How can a binder cover greasy side chains while satisfying the polar backbone and acidic groups beside them? That is the problem at this site on the cytochrome b5 heme-binding domain of human neudesin, and the binder here is a nanobody. All structures and binding effects below are computed, not measured.

Target sequence: VRLFTEEELARYGGEEEDQPIYLAVKGVVFDVTSGKEFYGRGAPYNALTGKDSTRGVAKMSLDPADLTHDTTGLTAKELEALDEVF

Starting nanobody: EVQLLESGGGEVQPGGSLRLSCAASGFTVSDYNMSWYRQAPGKQREWVSIILRSGSIQYAESVKGRFTISRDNAKNTLYLQMSSLRAEDTAVYYCARDKSPGFKLSAAEIGPYWGQGTLVTVKP

Predicted structure:
Amino acid sequence: VRLFTEEELARYGGEEEDQPIYLAVKGVVFDVTSGKEFYGRGAPYNALTGKDSTRGVAKMSLDPADLTHDTTGLTAKELEALDEVF
Amino acid sequence: EVQLLESGGGEVQPGGSLRLSCAASGFTVSDYNMSWYRQAPGKQREWVSIILRSGSIQYAESVKGRFTISRDNAKNTLYLQMSSLRAEDTAVYYCARDKSPGFKLSAAEIGPYWGQGTLVTVKP
């Protein structure tokens, strides 16, 4: 497990071809580089990359307001959905 | 058995409209993130639009304002309404369903189920 600052993680949002693509959920960093067709630049889930996207993953949402780690107001069902990513 | 059957493709003049359909079987469309991709001759397949299980919708910048994704749960069908079509929209359009209802980040390389595709040709 590697520790990343927000600034470090932001570098891995799929903008550079020769860099891995990372995103975090509940503070755990996932390497999604092998799924570049889905997480890379111009791909649907790119909005989740380069940051802790706990809220967006839990809500199944790519709305800009949900692209954050903030779990305030998540339902039990949405919190349960976070377990599916591990 | 998961099946995705696209239809509605054809030839159209620039500025025209088409509605693509993706009839799904073996699962309920509203239980999964559903998307459209397209592949022009000689190019890599590119994402067009997605409707997530939650109902959250996103579009690729190149189609925003011209294409509309929707789903009809009673008919178990995903749609792509295309308008203001341009020559660069010519491609085979694919319907796709994520492999699982949730995100599988530890297995990100596992792609969706793909339909067979439907050809859209926008005449120059």
């Amino acid at each position: 497990v590697r520790l990343f600052t927000e600034e470090e993680l932001a570098r891995y949002g799929g903008e550079e071809e020769d860099q891995p693509i990372y995103l975090a959920v509940k503070g755990v960093v996932f390497d999604v580089t092998s799924g570049k067709e889905f997480y890379g630049r111009g791909a649907p889930y790119n909005a989740l990359t380069g940051k802790d996207s706990t809220r967006g993953v839990a809500k199944m949402s790519l709305d800009p307001a949900d692209l954050t780690h903030d779990t305030t107001g998540l339902t039990a069902k949405e919190l349960e959905a976070l377990d599916e990513v591990f | 058995e998961v099946q995705l059957l696209e239809s509605g493709g054809g030839e159209v003049q620039p500025g025209g409209s088409l509605r693509l359909s993706c009839a799904a079987s073996g699962f309920t469309v509203s239980d999964y993130n559903m998307s459209w991709y397209r592949q022009a001759p000689g190019k890599q397949r590119e994402w067009v639009s997605i409707i997530l299980r939650s109902g959250s919708i996103q579009y690729a910048e190149s189609v925003k304002g011209r294409f509309t994704i929707s789903r009809d749960n009673a008919k178990n069908t995903l749609y792509l309404q295309m308008s203001s079509l341009r020559a660069e929209d010519t491609a085979v359009y694919y319907c796709a369903r994520d492999k699982s209802p949730g995100f599988k980040l530890s297995a990100a390389e596992i792609g969706p189920y793909w339909g067979q595709g439907t050809l859209v040709t926008v005449k120059p």

Numbering is sequential along each chain, with no antibody scheme. Each mutant is compared with the parent, the best design so far.

## Positions 50 and 56

What happens with tryptophan in place of Ile50 and histidine in place of Ser56? The mutant is a far poorer predicted binder. In the parent's CDR2, Ile50 rests on target Pro44 and Tyr45, while Ser56 hydrogen-bonds to target Asp63 and the Leu62 backbone. The larger rings may not fit, but no reliable pose emerges to show this.

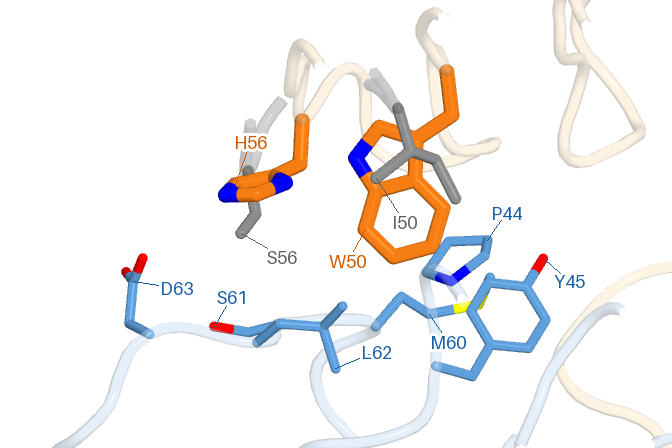
Tryptophan in place of Ile50 and histidine in place of Ser56, old side chains gray and new orange, with target Pro44, Tyr45, Leu62 and Asp63 in blue. The close-ups each come from a single predicted structure, whose polar contacts are dashed; the text counts only contacts that most of the models share.

## Positions 98 and 108

Can CDR3 take prolines in place of Asp98 and Ala108? They are predicted to be tolerated, without gain, so the parent stays. Pro98 trades a hydrogen bond to target Tyr45 for packing on Tyr45 and Phe38, and position 108 has no stable contact. The pose shifts, and new contacts elsewhere may offset those that binder Phe103 loses.

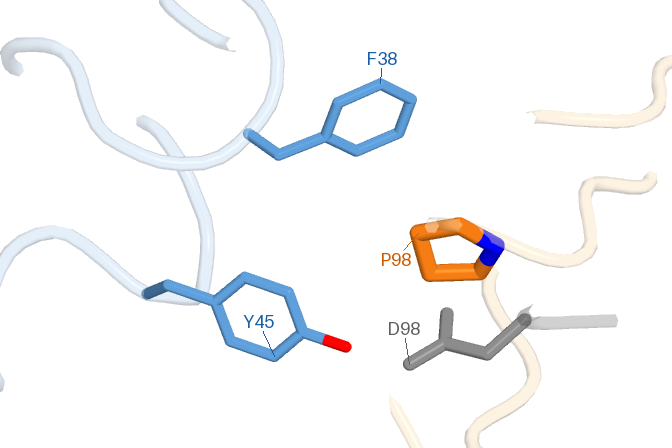
Proline in place of Asp98, beside target Phe38 and Tyr45.

## Positions 58 and 105

What about asparagine in place of Gln58 and phenylalanine in place of Leu105? This mutant outperforms in silico and becomes the parent. In CDR3, Phe105 keeps leucine's contacts with target Leu23, Phe30, Val32 and Val85 and adds Tyr39. Asn58 loses a hydrogen bond to the target's Leu62 backbone, so fuller hydrophobic packing is the likelier cause.

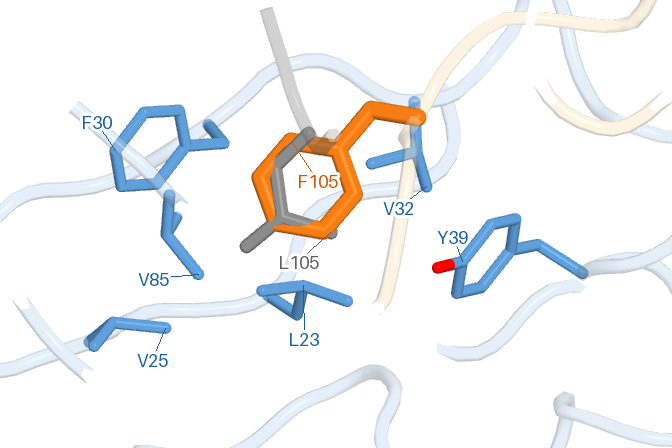
Phenylalanine in place of Leu105, among target Leu23, Val25, Phe30, Val32, Tyr39 and Val85.

## Positions 53, 102 and 108

What follows from serine in place of Arg53, arginine in place of Gly102 and glutamate in place of Ala108? The prediction is about level, and the parent stands. Unlike glycine, Arg102 bonds to the target's Val57 backbone and lies against Met60 and Ala81. Ser53 largely gives up target Met60, perhaps cancelling that gain, while Glu108 finds no partner.

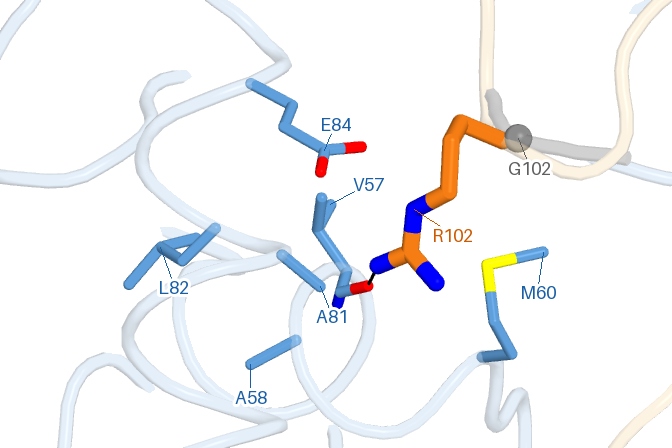
Arginine in place of Gly102, near target Val57, Met60, Ala81 and Glu84.

## Positions 99 and 102

How does alanine in place of Lys99 fare with arginine in place of Gly102? The pair is predicted to be tolerated, but is not kept. Neither residue at 99 holds the target steadily. Arg102 leans on target Glu84, which glycine only grazes, but forms no salt bridge.

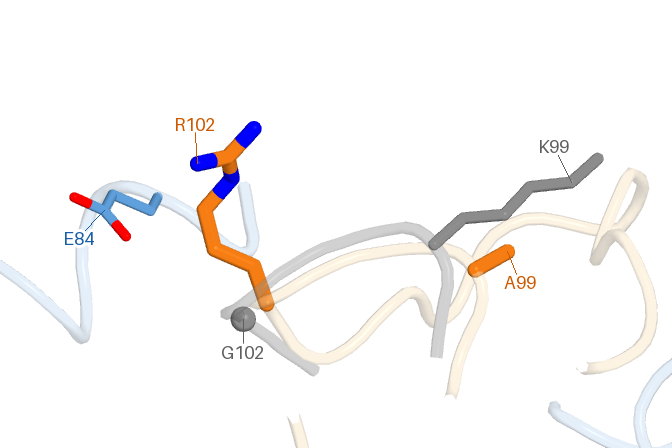
Arginine in place of Gly102 and alanine in place of Lys99, with target Glu84.

## Positions 58, 98 and 107

What comes of glutamate in place of Asn58, arginine in place of Asp98 and serine in place of Ala107? The mutant comes out far behind in the prediction. Glu58 brings negative charge near target Asp63, and binder Ser56 loses its bonds to that loop, suggesting repulsion. Arg98 meets target Phe38 and Tyr45 without aspartate's hydrogen bond, and Ser107 only brushes target Ser34.

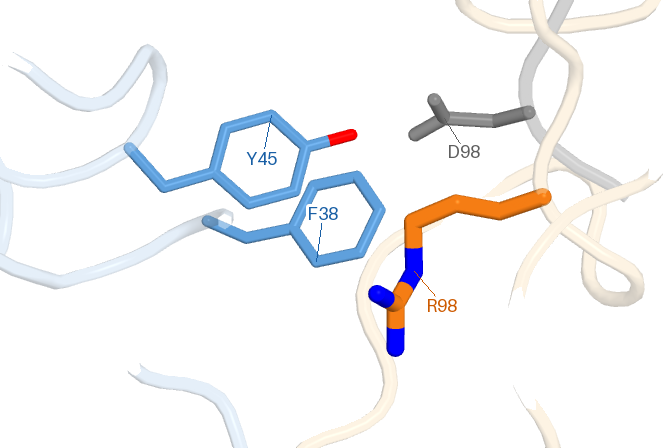
Arginine in place of Asp98, beside target Phe38 and Tyr45.

## Positions 102, 108 and 112

What about arginine in place of Gly102, glutamate in place of Ala108 and leucine in place of Pro112? This is a slightly better predicted binder and the new parent. Arg102 now touches target Ala81 and forms a salt bridge with Glu84. Leu112, like proline, rests on target Phe38, and Glu108 stays unengaged. Binder Ala107 also gains a backbone bond to target Ser34, so the credit is hard to assign.

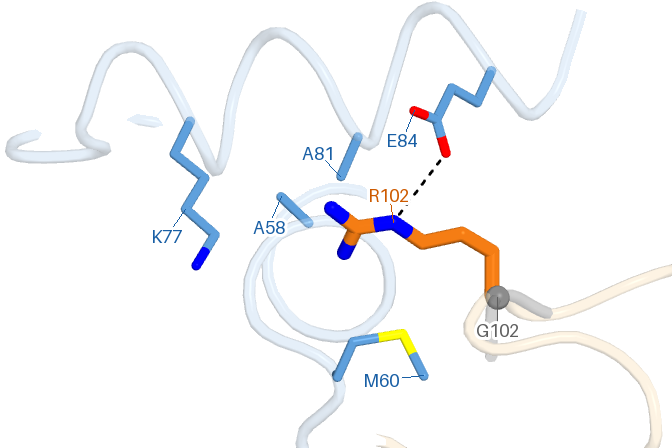
Arginine in place of Gly102, with target Met60, Ala81 and Glu84.

## Positions 102, 107 and 110

What do glycine in place of Arg102, serine in place of Ala107 and proline in place of Ile110 do? They perform about equally in silico, leaving the parent unchanged. The salt bridge to target Glu84 and the bond to Ser34 vanish, and contact with Phe38 fades. Binder Phe105 gains target Val57, but the contacts hardly explain the tie.

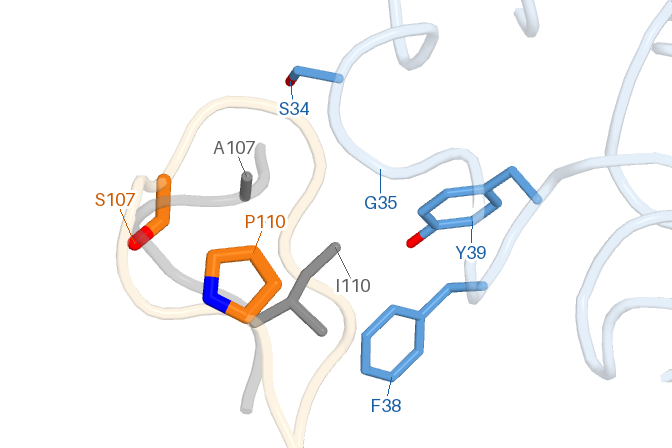
Proline in place of Ile110 and serine in place of Ala107, near target Ser34 and Phe38.

## Positions 57 and 101

Do threonine in place of Ile57 and serine in place of Pro101 matter? They are predicted to be tolerated, and are not carried forward. Before and after, position 57 lacks a lasting contact and position 101 only skims target Met60, which probably explains the indifference.

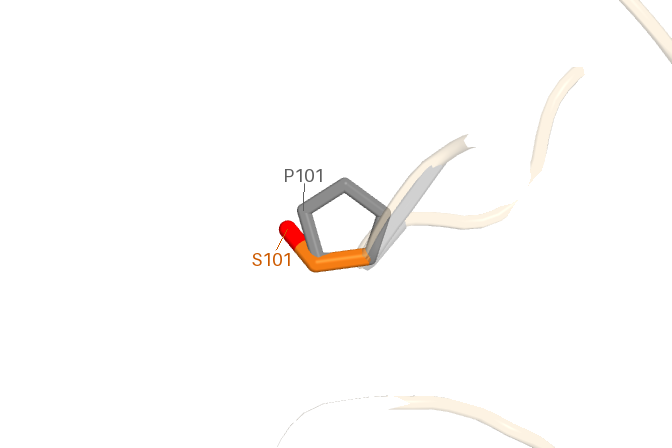
Serine in place of Pro101, with no target residue near enough to draw.

## Positions 54 and 112

How do tyrosine in place of Ser54 and isoleucine in place of Leu112 fare? Together they are predicted to be damaging. Tyr54 lies against target Met60 but loses serine's hydrogen bond to its backbone. Ile112 still covers target Phe38, so the missing bond is the stronger suspect.

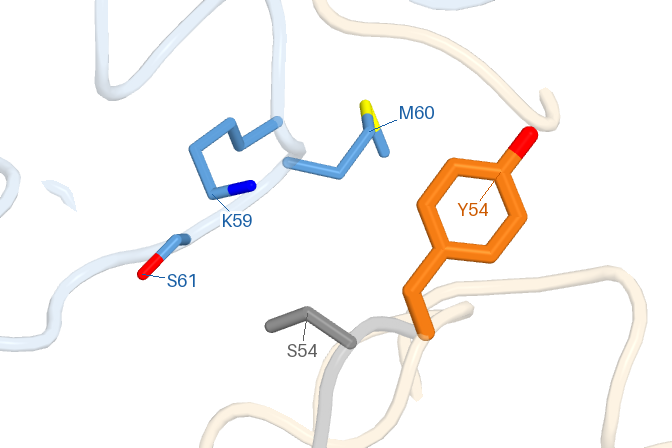
Tyrosine in place of Ser54, beside target Lys59, Met60 and Ser61.

## Positions 102 and 105

What happens with glycine in place of Arg102 and leucine in place of Phe105? The mutant underperforms in silico. Gly102 drops the salt bridge to target Glu84, and Leu105 fails to reach target Val25 and Tyr39. Since an earlier mutant tolerates Gly102, the loss of the aromatic ring probably matters more.

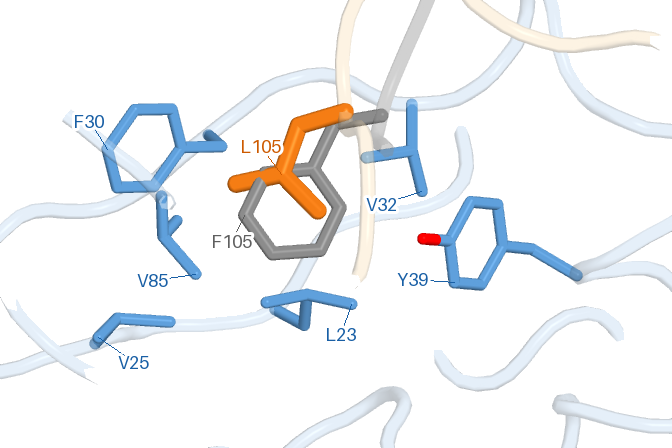
Leucine in place of Phe105, among target Leu23, Val25, Phe30, Val32, Tyr39 and Val85.

## Positions 52 and 58

Does CDR2 suit phenylalanine in place of Leu52 and tyrosine in place of Asn58? The result is a poorer predicted binder. Phe52 exchanges target Ser61 for Tyr45, and Tyr58 adds hydrogen bonds to target Leu62 and Asp63. However, binder Ser54 and Ser56 lose bonds to the target backbone, suggesting that the rings displace their small neighbours.

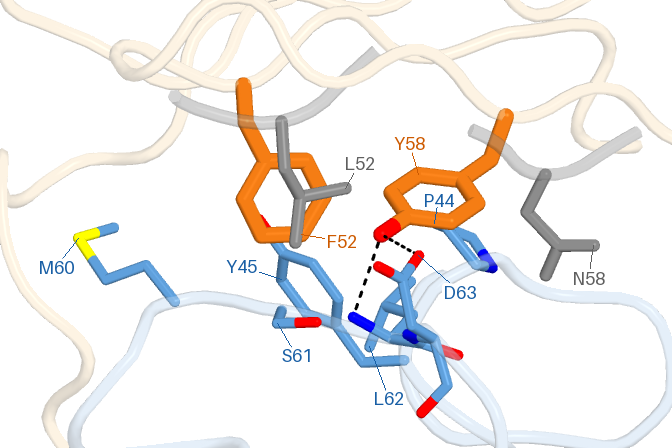
Phenylalanine in place of Leu52 and tyrosine in place of Asn58, near target Tyr45, Met60, Leu62 and Asp63.

## Positions 102 and 107

What of glycine in place of Arg102 with serine in place of Ala107? The mutant comes out about even in the prediction, and the parent remains. Ser107 still touches target Ser34, though without the backbone bond. The salt bridge to target Glu84 disappears again, and so seems dispensable.

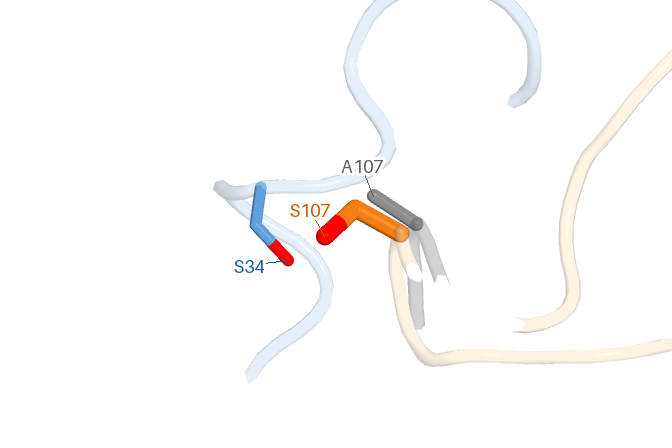
Serine in place of Ala107, beside target Ser34.

## Positions 103 and 106

Can CDR3 take tyrosine in place of Phe103 and histidine in place of Ser106? These replacements are predicted to be damaging. Tyr103 keeps target Tyr45, Leu48, Val57 and Met60, while His106 only grazes target Asp31 and Ser34. The contacts offer no clear cause, although burying a hydroxyl among greasy groups may be costly.

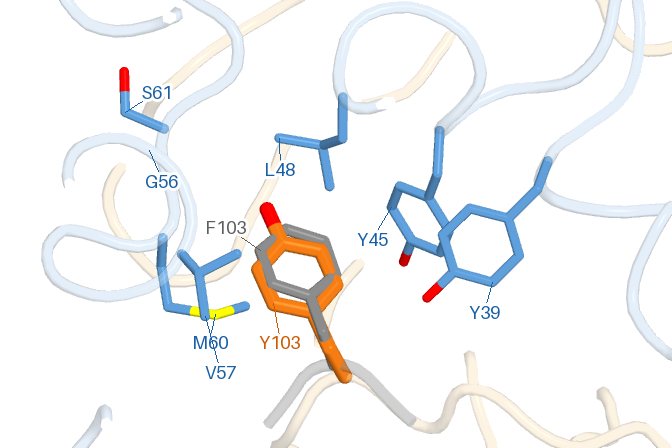
Tyrosine in place of Phe103, among target Tyr45, Leu48, Val57 and Met60.

## Positions 56 and 107

What follows from arginine in place of Ser56 and histidine in place of Ala107? The mutant comes out behind in the prediction. Arg56 forms a salt bridge with target Asp63, but loses serine's bonds to the Leu62 and Asp63 backbone and nears the positive Lys59. His107 loses the backbone bond to target Ser34. These costs plausibly outweigh the new charge pair.

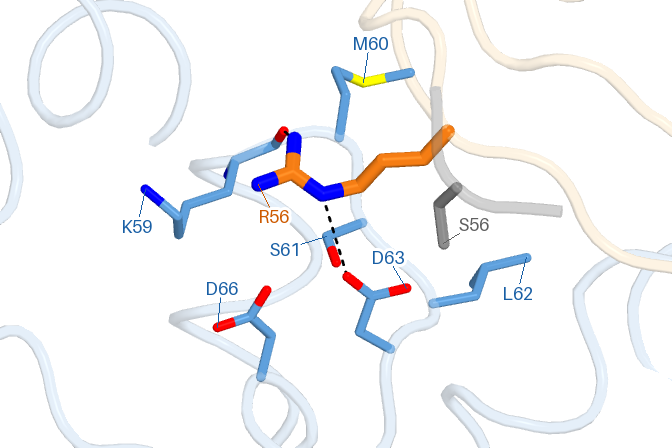
Arginine in place of Ser56, near target Lys59, Ser61, Leu62 and Asp63.

## Positions 33, 103 and 105

What about valines in place of Asn33 and Phe103, with isoleucine in place of Phe105? This mutant underperforms by a wide margin in silico. In CDR1, Val33 cannot make asparagine's hydrogen bond to target Tyr45. The pose shifts, moving Val103 to target Phe30, Val32 and Val85, and Ile105 to target Phe38 and Tyr39. The smaller branched side chains seem unable to anchor CDR3 as the rings do.

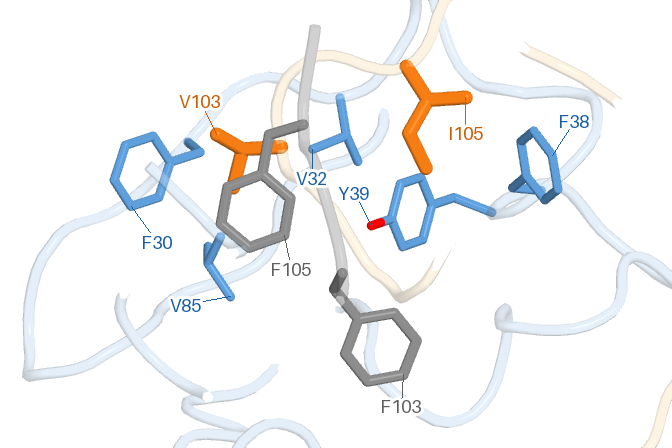
Isoleucine in place of Phe105 and valine in place of Phe103, with the old binder laid onto the new pose, near target Phe30, Val32, Phe38, Tyr39 and Val85.

## Positions 53 and 107

How do serines in place of Arg53 and Ala107 fare? The mutant comes out slightly ahead in the prediction and becomes the parent. Position 53 still only brushes target Met60, and Ser107 keeps alanine's packing and backbone bond with target Ser34. The contacts do not explain the small gain.

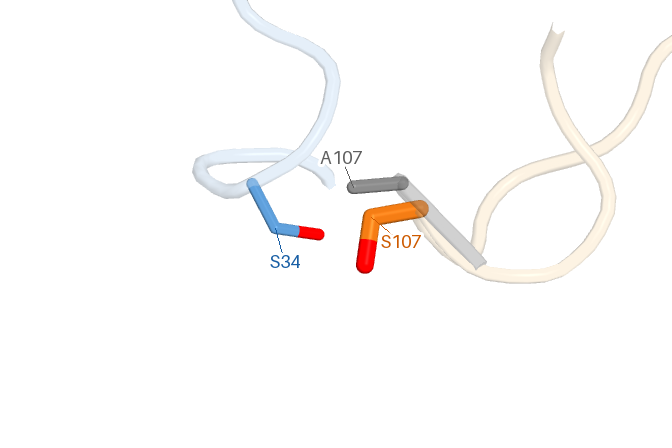
Serine in place of Ala107, with target Ser34.

## Positions 58, 102 and 110

What comes of glutamate in place of Asn58, glycine in place of Arg102 and tyrosine in place of Ile110? This is a poorer predicted binder. Glu58 loses the bond that this parent's asparagine makes to the target's Pro44 backbone, and Gly102 loses the salt bridge. Tyr110 spreads from target Phe38 onto Ser34 and Gly35, perhaps crowding out binder Ser107, which loses its hold there.

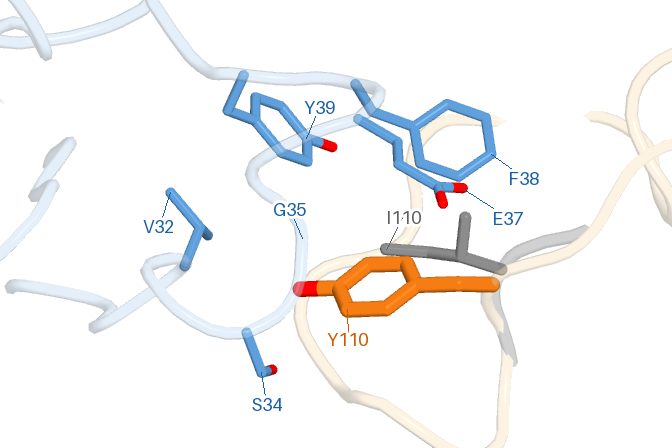
Tyrosine in place of Ile110, near target Ser34, Gly35 and Phe38.

## What does this target want?

The best design overall is a far better predicted binder than the start, with a confidently modelled interface. It carries Ser53, Asn58, Arg102, Phe105, Ser107, Glu108 and Leu112.

Final nanobody: EVQLLESGGGEVQPGGSLRLSCAASGFTVSDYNMSWYRQAPGKQREWVSIILSSGSINYAESVKGRFTISRDNAKNTLYLQMSSLRAEDTAVYYCARDKSPRFKFSSEEIGLYWGQGTLVTVKP

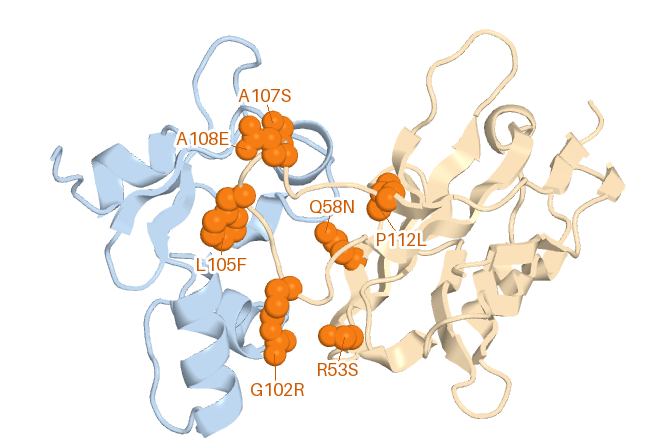
The final complex, target pale blue and binder pale orange, with side chains that differ from the start as orange spheres.

The predictions favor phenylalanines at binder positions 103 and 105, the first against target Tyr45, Leu48, Val57 and Met60, the second in the hydrophobic patch around target Phe30 and Tyr39. They also favor small hydrogen-bonding residues at binder 54 and 56, along the target loop from Met60 to Asp63. Around these, binder Trp47, Ile50 and Leu52 supply nonpolar packing, Asn33 and Asp98 bond to target Tyr45, and binder Ile110 and Leu112 cover target Phe38. The salt bridge from binder Arg102 appears optional.

The predictions disfavor bulkier residues on the contact face of CDR2, glutamate at 58, tyrosine at 103 and smaller side chains at the aromatic anchors. Because every mutant combines replacements, each of these preferences remains an inference.